# Designing a minibinder for mitochondrial ribosomal protein S7

The binder covers a mostly helical surface of mitochondrial ribosomal protein S7 from Sinocyclocheilus grahami, where hydrophobic side chains lie among arginines and lysine. It is a two-helix minibinder of 78 residues.

Target sequence: MKRKQVEKYHRSPAAKRLEIECNPYTIFQQALENCKPIIGLASVQKGGKSYQVPVPLTDNRRRFLAMKWLITECRDNKHRRTHMYEKLSQELLAAFANEGNVVKRKHDLHKMAEANRAYAHYRWW

Starting binder: SRRSSLLLRRLLEELEEFKEFLKAVREFFFAMMKLRGGRGGGEEEEEEADEFLEDMEEQAYDFVLEEMEIEERRRRRR

Structure prediction before any mutation:
């Protein structure tokens, strides 16, 4: 019966772990880790042109960039009806599931860095 | 120098925005603790949240310092 499957799902070891792992610090830390990019882009001028050059990110910059993206998404609301903490909760829970706007932004950044791989040697530092 | 002071000022402004964000994170922590039937915000849980957020704030200051060092190296090499 459908109810028996729903009850089974609620009692599964995976569902139990999700409830245990849903403490707020674990949610925030895992969500943040899912948002951290590995590589970024820096603007480098060469020959009078500006290039978006892939660069490795330090741990401090990875963390700060993920936080800045969370701030931006929580404030950049096209229809601005949601309080910041409510928007933050939505973004954190989505990021915890490895989804959402910030994780998408991370993936888009990585795609652009891969596309600009040929310019990596323009990084002079 | 003047350029280093402008960069520092911009990073400190971003740091202030980050501090406001941490207040929202703190409220997120307490809201989630209440939904899970926490001890009504016991002193140990409040201290743990505050320590976690202070550590995050310290890491943000470390980021600012690291960015200033990187910018100074770039200036000296070019």
């Amino acid at each position: 019966m459908k109810r028996k499957q729903v009850e089974k799902y609620h009692r599964s070891p995976a569902a139990k772990r999700l409830e245990i792992e849903c403490n707020p610090y674990t949610i925030f830390q895992q969500a943040l880790e899912n948002c951290k990019p590995i590589i970024g882009l820096a603007s480098v001028q060469k020959g009078g042109k500006s290039y978006q050059v892939p660069v490795p990110l330090t741990d401090n910059r990875r963390r700060f960039l993920a936080m800045k993206w969370l701030i931006t998404e929580c404030r950049d609301n096209k229809h601005r009806r949601t309080h910041m903490y409510e928007k933050l909760s939505q973004e954190l829970l989505a990021a915890f599931a490895n989804e959402g706007n910030v994780v998408k932004r991370k993936h888009d950044l990585h795609k652009m860095a891969e596309a600009n791989r040929a310019y990596a040697h323009y990084r002079w530092w | 120098s003047r350029r280093s002071s402008l960069l520092l000022r911009r990073l400190l402004e971003e740091l202030e925005e980050f501090k406001e964000f941490l207040k929202a994170v703190r409220e997120f922590f307490f809201a989630m603790m209440k939904l899970r039937g926490g001890r009504g915000g016991g002193e140990e849980e409040e201290e743990e949240a505050d320590e976690f957020l202070e550590d995050m704030e310290e890491q943000a200051y470390d980021f600012v310092l690291e960015e200033m060092e990187i910018e100074e190296r770039r200036r000296r090499r070019r």

All structures and effects on binding here are inferred by computation, not measured. Swaps are always in the binder, and each round starts from the running best.

## Round 1: aspartate in place of Glu14, tyrosine in place of Phe52

Q: Does this variant gain or lose affinity relative to the starting design?

A: It gains predicted affinity and becomes the running best. On helix 1, Asp14 keeps glutamate's packing on target Phe64 and salt bridge to Lys68. On helix 2, Tyr52 still lies against target Tyr25, Phe28 and Gln29. Binder Arg74 loses target Trp124. These contacts don't explain the gain, and neither swap can be credited alone.

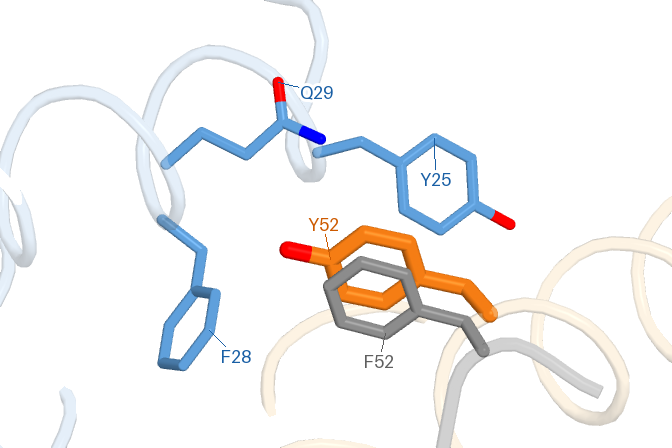
Tyrosine (orange) in place of Phe52 (gray), with target Tyr25, Phe28 and Gln29 (blue). In every panel, a dashed line is a polar contact in that particular model; the text follows the consensus of the predictions, so the two can differ.

## Round 2: histidine in place of Arg36

Q: Is this swap likely to reinforce the interaction?

A: No, it likely leaves binding as is, and the running best stays. Both side chains reach from helix 1 to target Cys22, so arginine's length and charge seem dispensable here.

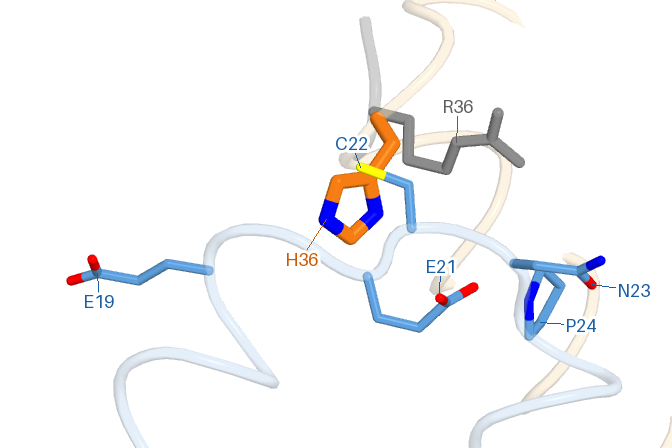
Histidine in place of Arg36, near target Cys22 and Pro24.

## Round 3: isoleucine in place of Phe28, glutamine in place of Glu48

Q: Do these swaps affect binding?

A: They seem to: predicted binding weakens sharply, and they are dropped. Binder Phe28, on helix 1, had rested on target Ser89 and Leu92, and Glu48, on helix 2, on target Tyr25. The variant cannot be placed reliably, so losing the ring or the charge could be responsible.

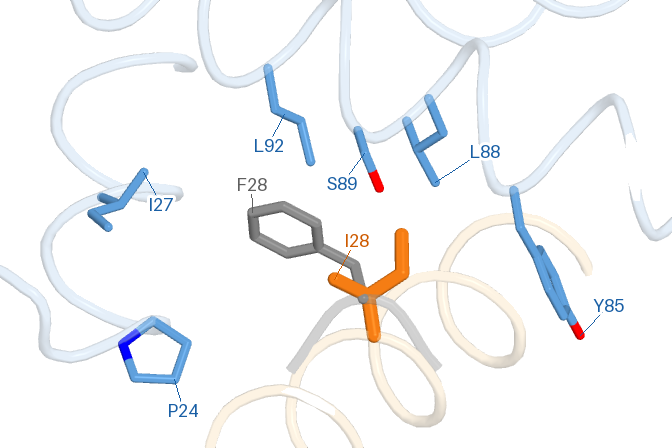
Isoleucine in place of binder Phe28, near target Ser89 and Leu92.

## Round 4: methionine in place of Phe63, lysine in place of Glu67

Q: Which binds more strongly, this variant or the running best?

A: The running best, by prediction. On helix 2, Phe63 covers target Asn60, Arg61 and Phe64; methionine trades Arg61 for Arg63 and Met67. Lys67 gives up glutamate's salt bridge and only grazes target Arg61 and Phe64. Bringing like charges together may hurt, though either swap could contribute.

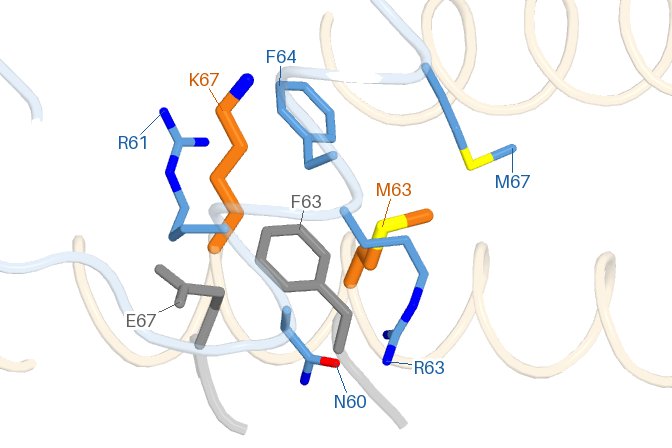
Methionine in place of Phe63 and lysine in place of Glu67, near target Arg61 and Phe64.

## Round 5: threonine in place of Val25, leucine in place of Phe29

Q: Any binding penalty?

A: Yes, a large predicted one, so the pair is discarded. Both sit on helix 1. Thr25 keeps target Phe28 but loses Leu88, bringing a hydroxyl into oily surroundings. Leu29 keeps target Pro24 and Tyr25 but loses Phe28. This round cannot separate their effects.

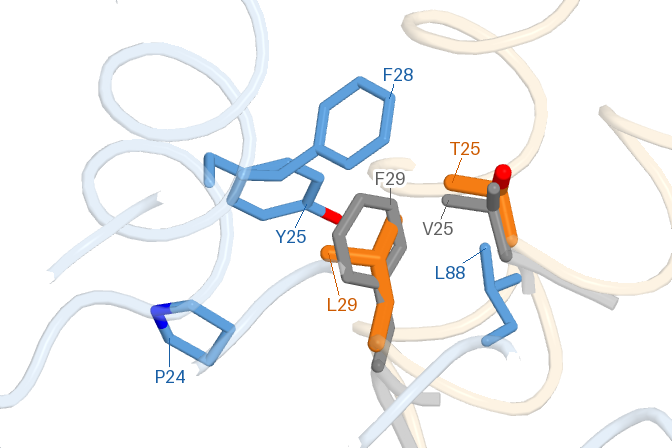
Threonine in place of Val25 and leucine in place of Phe29, with target Pro24, Tyr25, Phe28 and Leu88.

## Round 6: valine in place of Asp14, aspartate in place of Glu17

Q: Is affinity gained or lost?

A: Much predicted affinity is lost, and the running best stands. Val14 cannot form the salt bridge to target Lys68 and only brushes Phe64. The shorter Asp17, also on helix 1, still pairs with target Arg75 but loses Ile71. Binder Glu66 and Arg74 lose contacts too. Charge and reach may both matter here.

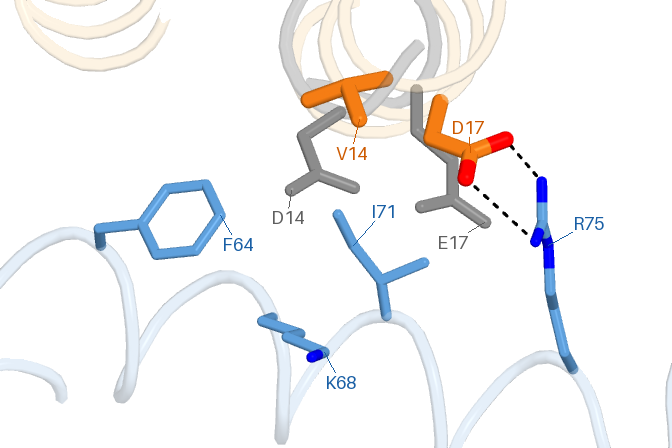
Valine in place of Asp14 and aspartate in place of Glu17, with target Phe64, Lys68, Ile71 and Arg75.

## Round 7: alanine in place of Arg74, glutamine in place of Arg78

Q: Are these swaps likely to strengthen the interaction?

A: No, it is likely unchanged, so neither is kept. Ala74, late in helix 2, loses arginine's contact with target Trp125. The terminal residue 78 only skims target Trp124 either way. This edge appears to contribute little.

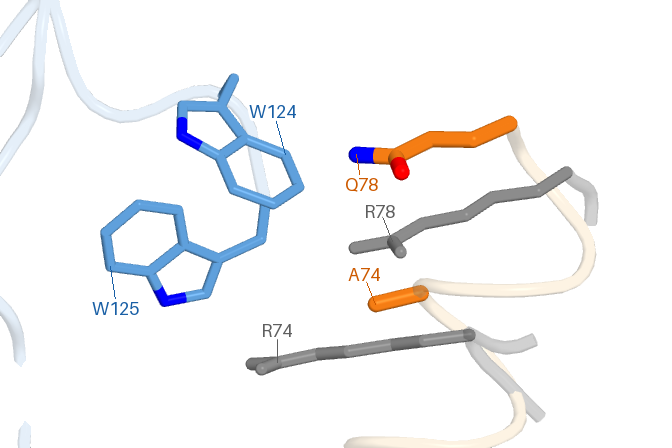
Alanine in place of Arg74 and glutamine in place of Arg78, with target Trp124 and Trp125.

## Round 8: glutamate in place of Gln59

Q: Does this swap affect binding?

A: It seems to: modelled binding weakens, and glutamine stays. Gln59, on helix 2, lies against target Arg63 and hydrogen-bonds to it. Glutamate keeps the packing and makes a salt bridge, so the contacts don't explain the loss. Stripping water from a charge may cost more than the pairing returns.

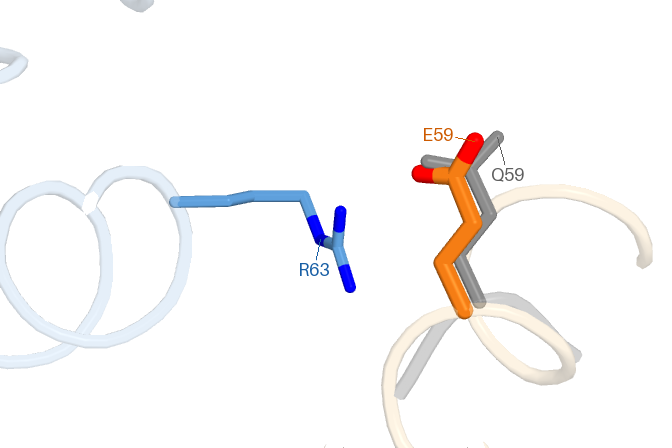
Glutamate in place of Gln59, with target Arg63.

## Round 9: glutamine in place of both Phe28 and Phe63

Q: How does this variant rank against the running best?

A: The running best is predicted to bind far more strongly, and the variant finds no dependable position. Polar amides probably substitute poorly for rings that covered target Ser89 and Leu92 on one side and Asn60, Arg61 and Phe64 on the other.

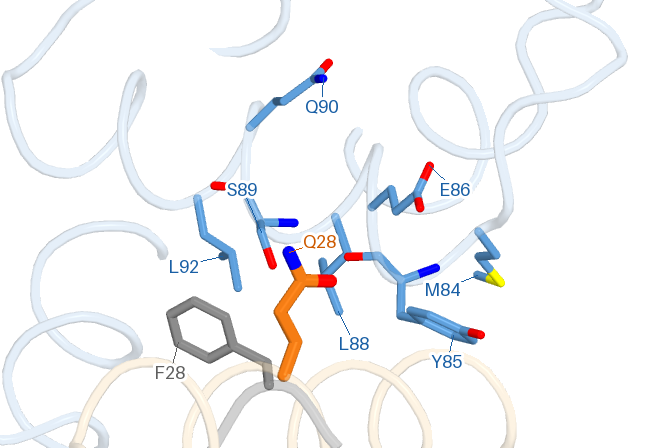
Glutamine in place of binder Phe28, laid onto the earlier design's pose, near target Ser89 and Leu92.

## Round 10: valine in place of Phe29, alanine in place of Arg78

Q: Do these swaps carry a penalty?

A: Yes, a heavy predicted one, with no trustworthy binding arrangement; both are dropped. Arg78 hardly met target Trp124 and tolerated glutamine, so suspicion falls on Val29. It may be too short to replace a ring spanning target Pro24, Tyr25 and Phe28.

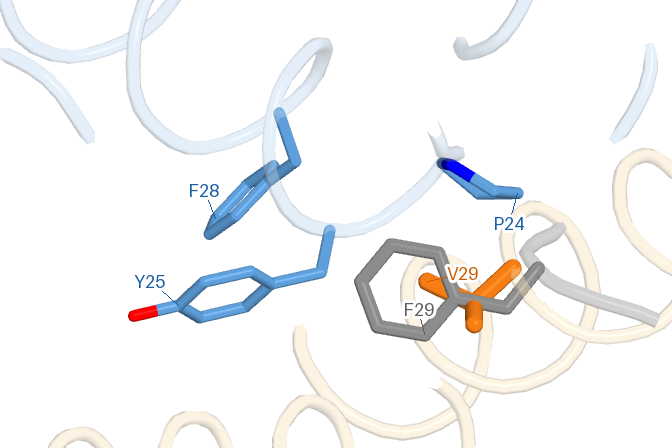
Valine in place of Phe29, with target Pro24, Tyr25 and Phe28.

## Round 11: tyrosine in place of Phe21

Q: Does the variant gain or lose affinity?

A: It loses a great deal of predicted affinity and is set aside. Phe21, on helix 1, nestles among target Leu70, Ile71, Met84 and Leu88. With tyrosine, the binder's placement becomes uncertain. This hydrophobic pocket probably offers a hydroxyl neither room nor a partner.

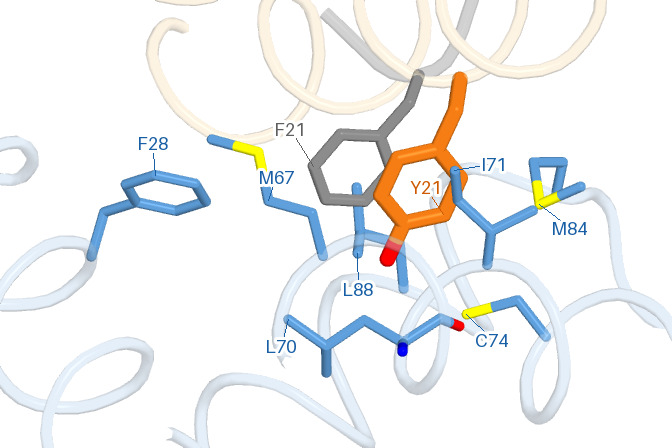
Tyrosine in place of Phe21, among target Leu70, Ile71, Met84 and Leu88.

## Round 12: leucine in place of Phe29

Q: Is this swap alone likely to reinforce the interaction?

A: Yes, it likely does, making a new running best. Leu29 keeps target Pro24 and Tyr25 while releasing target Phe28. Meanwhile binder Phe28 gains target Leu93, and binder Glu17 packs against target Arg75. Leucine may let the helix settle better while retaining reach that valine lacks. This also implicates Thr25 in round 5.

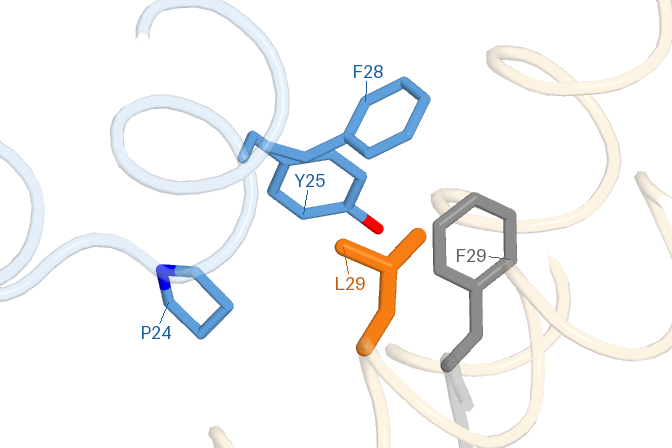
Leucine in place of Phe29, with target Pro24, Tyr25 and Phe28.

## Round 13: lysine in place of Glu48

Q: Does this swap change how well the binder holds?

A: It seems to: predicted binding weakens, so glutamate stays. Lys48 still touches target Tyr25, and binder Met56 gains target Met67. However, binder Phe28 loses target Leu93, and binder Tyr52 loses a hydrogen bond it has by now formed with target Gln29. Repulsion from nearby target Lys8 and Arg11 is a possible cause.

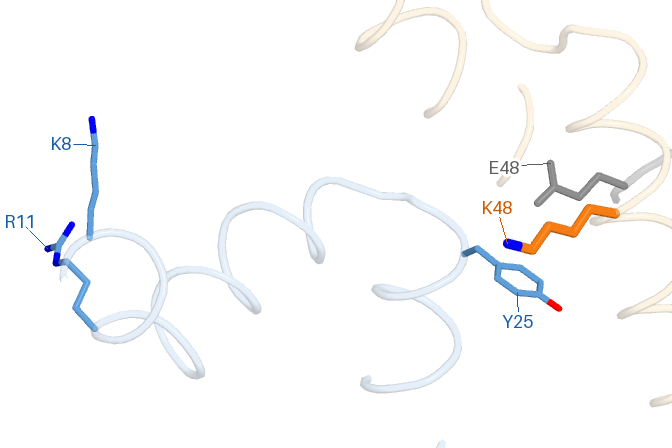
Lysine in place of Glu48, with target Lys8, Arg11 and Tyr25.

## Round 14: tyrosine in place of Phe63, alanine in place of Arg74

Q: Which binds more strongly, the variant or the running best?

A: Neither; they look equivalent in prediction, and the running best remains. Tyr63 preserves the ring's contacts with target Asn60, Arg61 and Phe64, whose polar groups may accommodate a hydroxyl. Ala74 gives up target Trp124 and Trp125, again with little apparent cost.

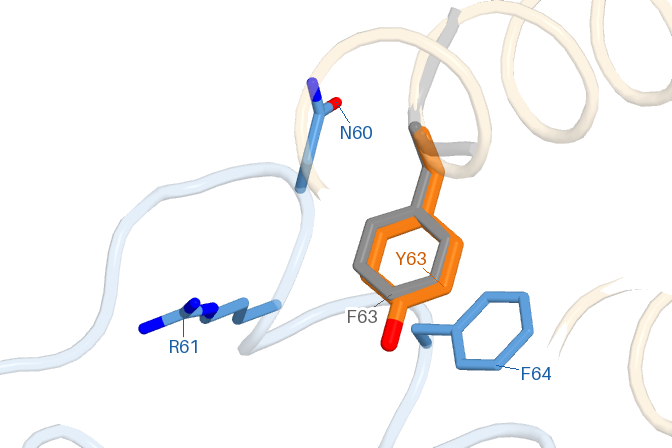
Tyrosine in place of Phe63, with the old binder laid onto the new pose, near target Asn60, Arg61 and Phe64.

## Round 15: tryptophan in place of Phe63, aspartate in place of Glu67

Q: Any binding penalty from this pair?

A: Yes, a large one is predicted, so neither is kept. Like methionine earlier, Trp63 leaves target Arg61 for Arg63 and Met67, and binder Gln59 stops packing on target Arg63. Asp67 retains the salt bridge to target Arg61. The bulky ring may crowd its neighbors, though the shorter acid could share the blame.

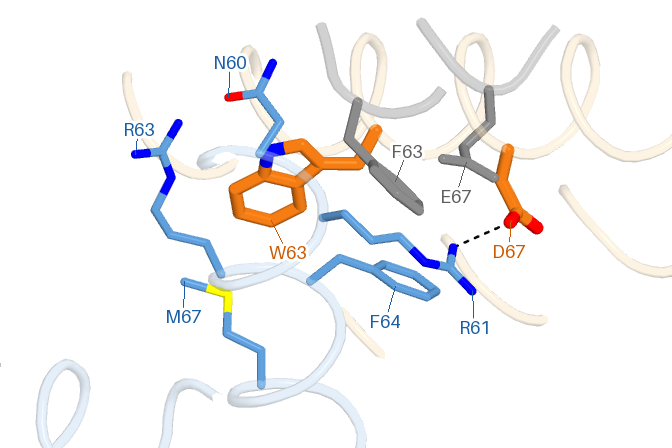
Tryptophan in place of Phe63 and aspartate in place of Glu67, near target Arg61, Arg63 and Met67.

## Round 16: lysine in place of Arg26, methionine in place of Ala60

Q: Is affinity gained or lost relative to the running best?

A: Predicted affinity is gained, and both swaps are kept. Position 26, on helix 1, makes no lasting target contact either way. On helix 2, Ala60 scarcely reached target Phe64, whereas methionine lies against target Arg63 and Met67. Binder Glu17 and Phe18 also add packing. Filling a gap is a plausible explanation, but methionine is never tested alone.

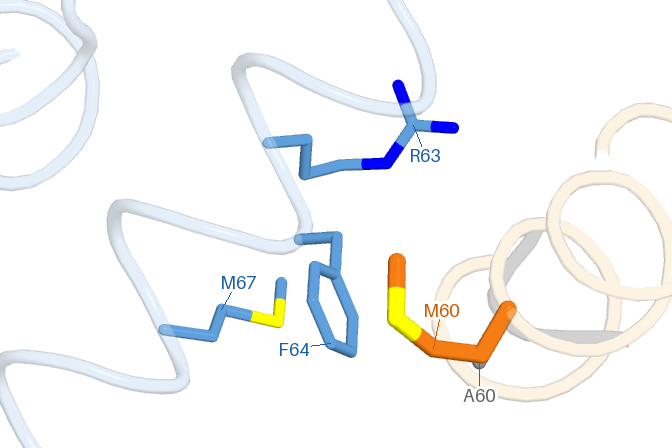
Methionine in place of Ala60, with target Arg63, Phe64 and Met67.

## What this target wants

The round 16 design is the best overall, with a confidently modelled interface and far stronger predicted binding than the start. It carries Asp14, Lys26, Leu29, Tyr52 and Met60.

Final binder: SRRSSLLLRRLLEDLEEFKEFLKAVKEFLFAMMKLRGGRGGGEEEEEEADEYLEDMEEQMYDFVLEEMEIEERRRRRR

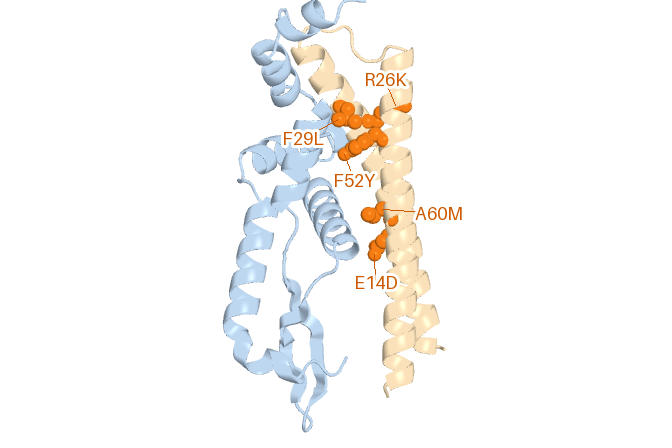
The final complex, with the target pale blue, the binder pale orange and changed side chains as orange spheres.

The predictions favor a hydrophobic center on binder helix 1: phenylalanine at 21 and 28, valine at 25 and leucine at 29. On helix 2, they favor tyrosine at 52, methionine at 60, and phenylalanine or tyrosine at 63. Around these, they favor acids at 14, 17 and 67, facing target Lys68, Arg75 and Arg61, with glutamate at 48 and neutral glutamine at 59. Binder positions 36, 74 and 78 appear more forgiving.

Single swaps argue against tyrosine at 21, lysine at 48 and glutamate at 59. Paired swaps, less decisively, argue against polarity at 25, valine at 29, losing the ring at 28, methionine, glutamine or tryptophan at 63, and removing the acid at 14 or 67.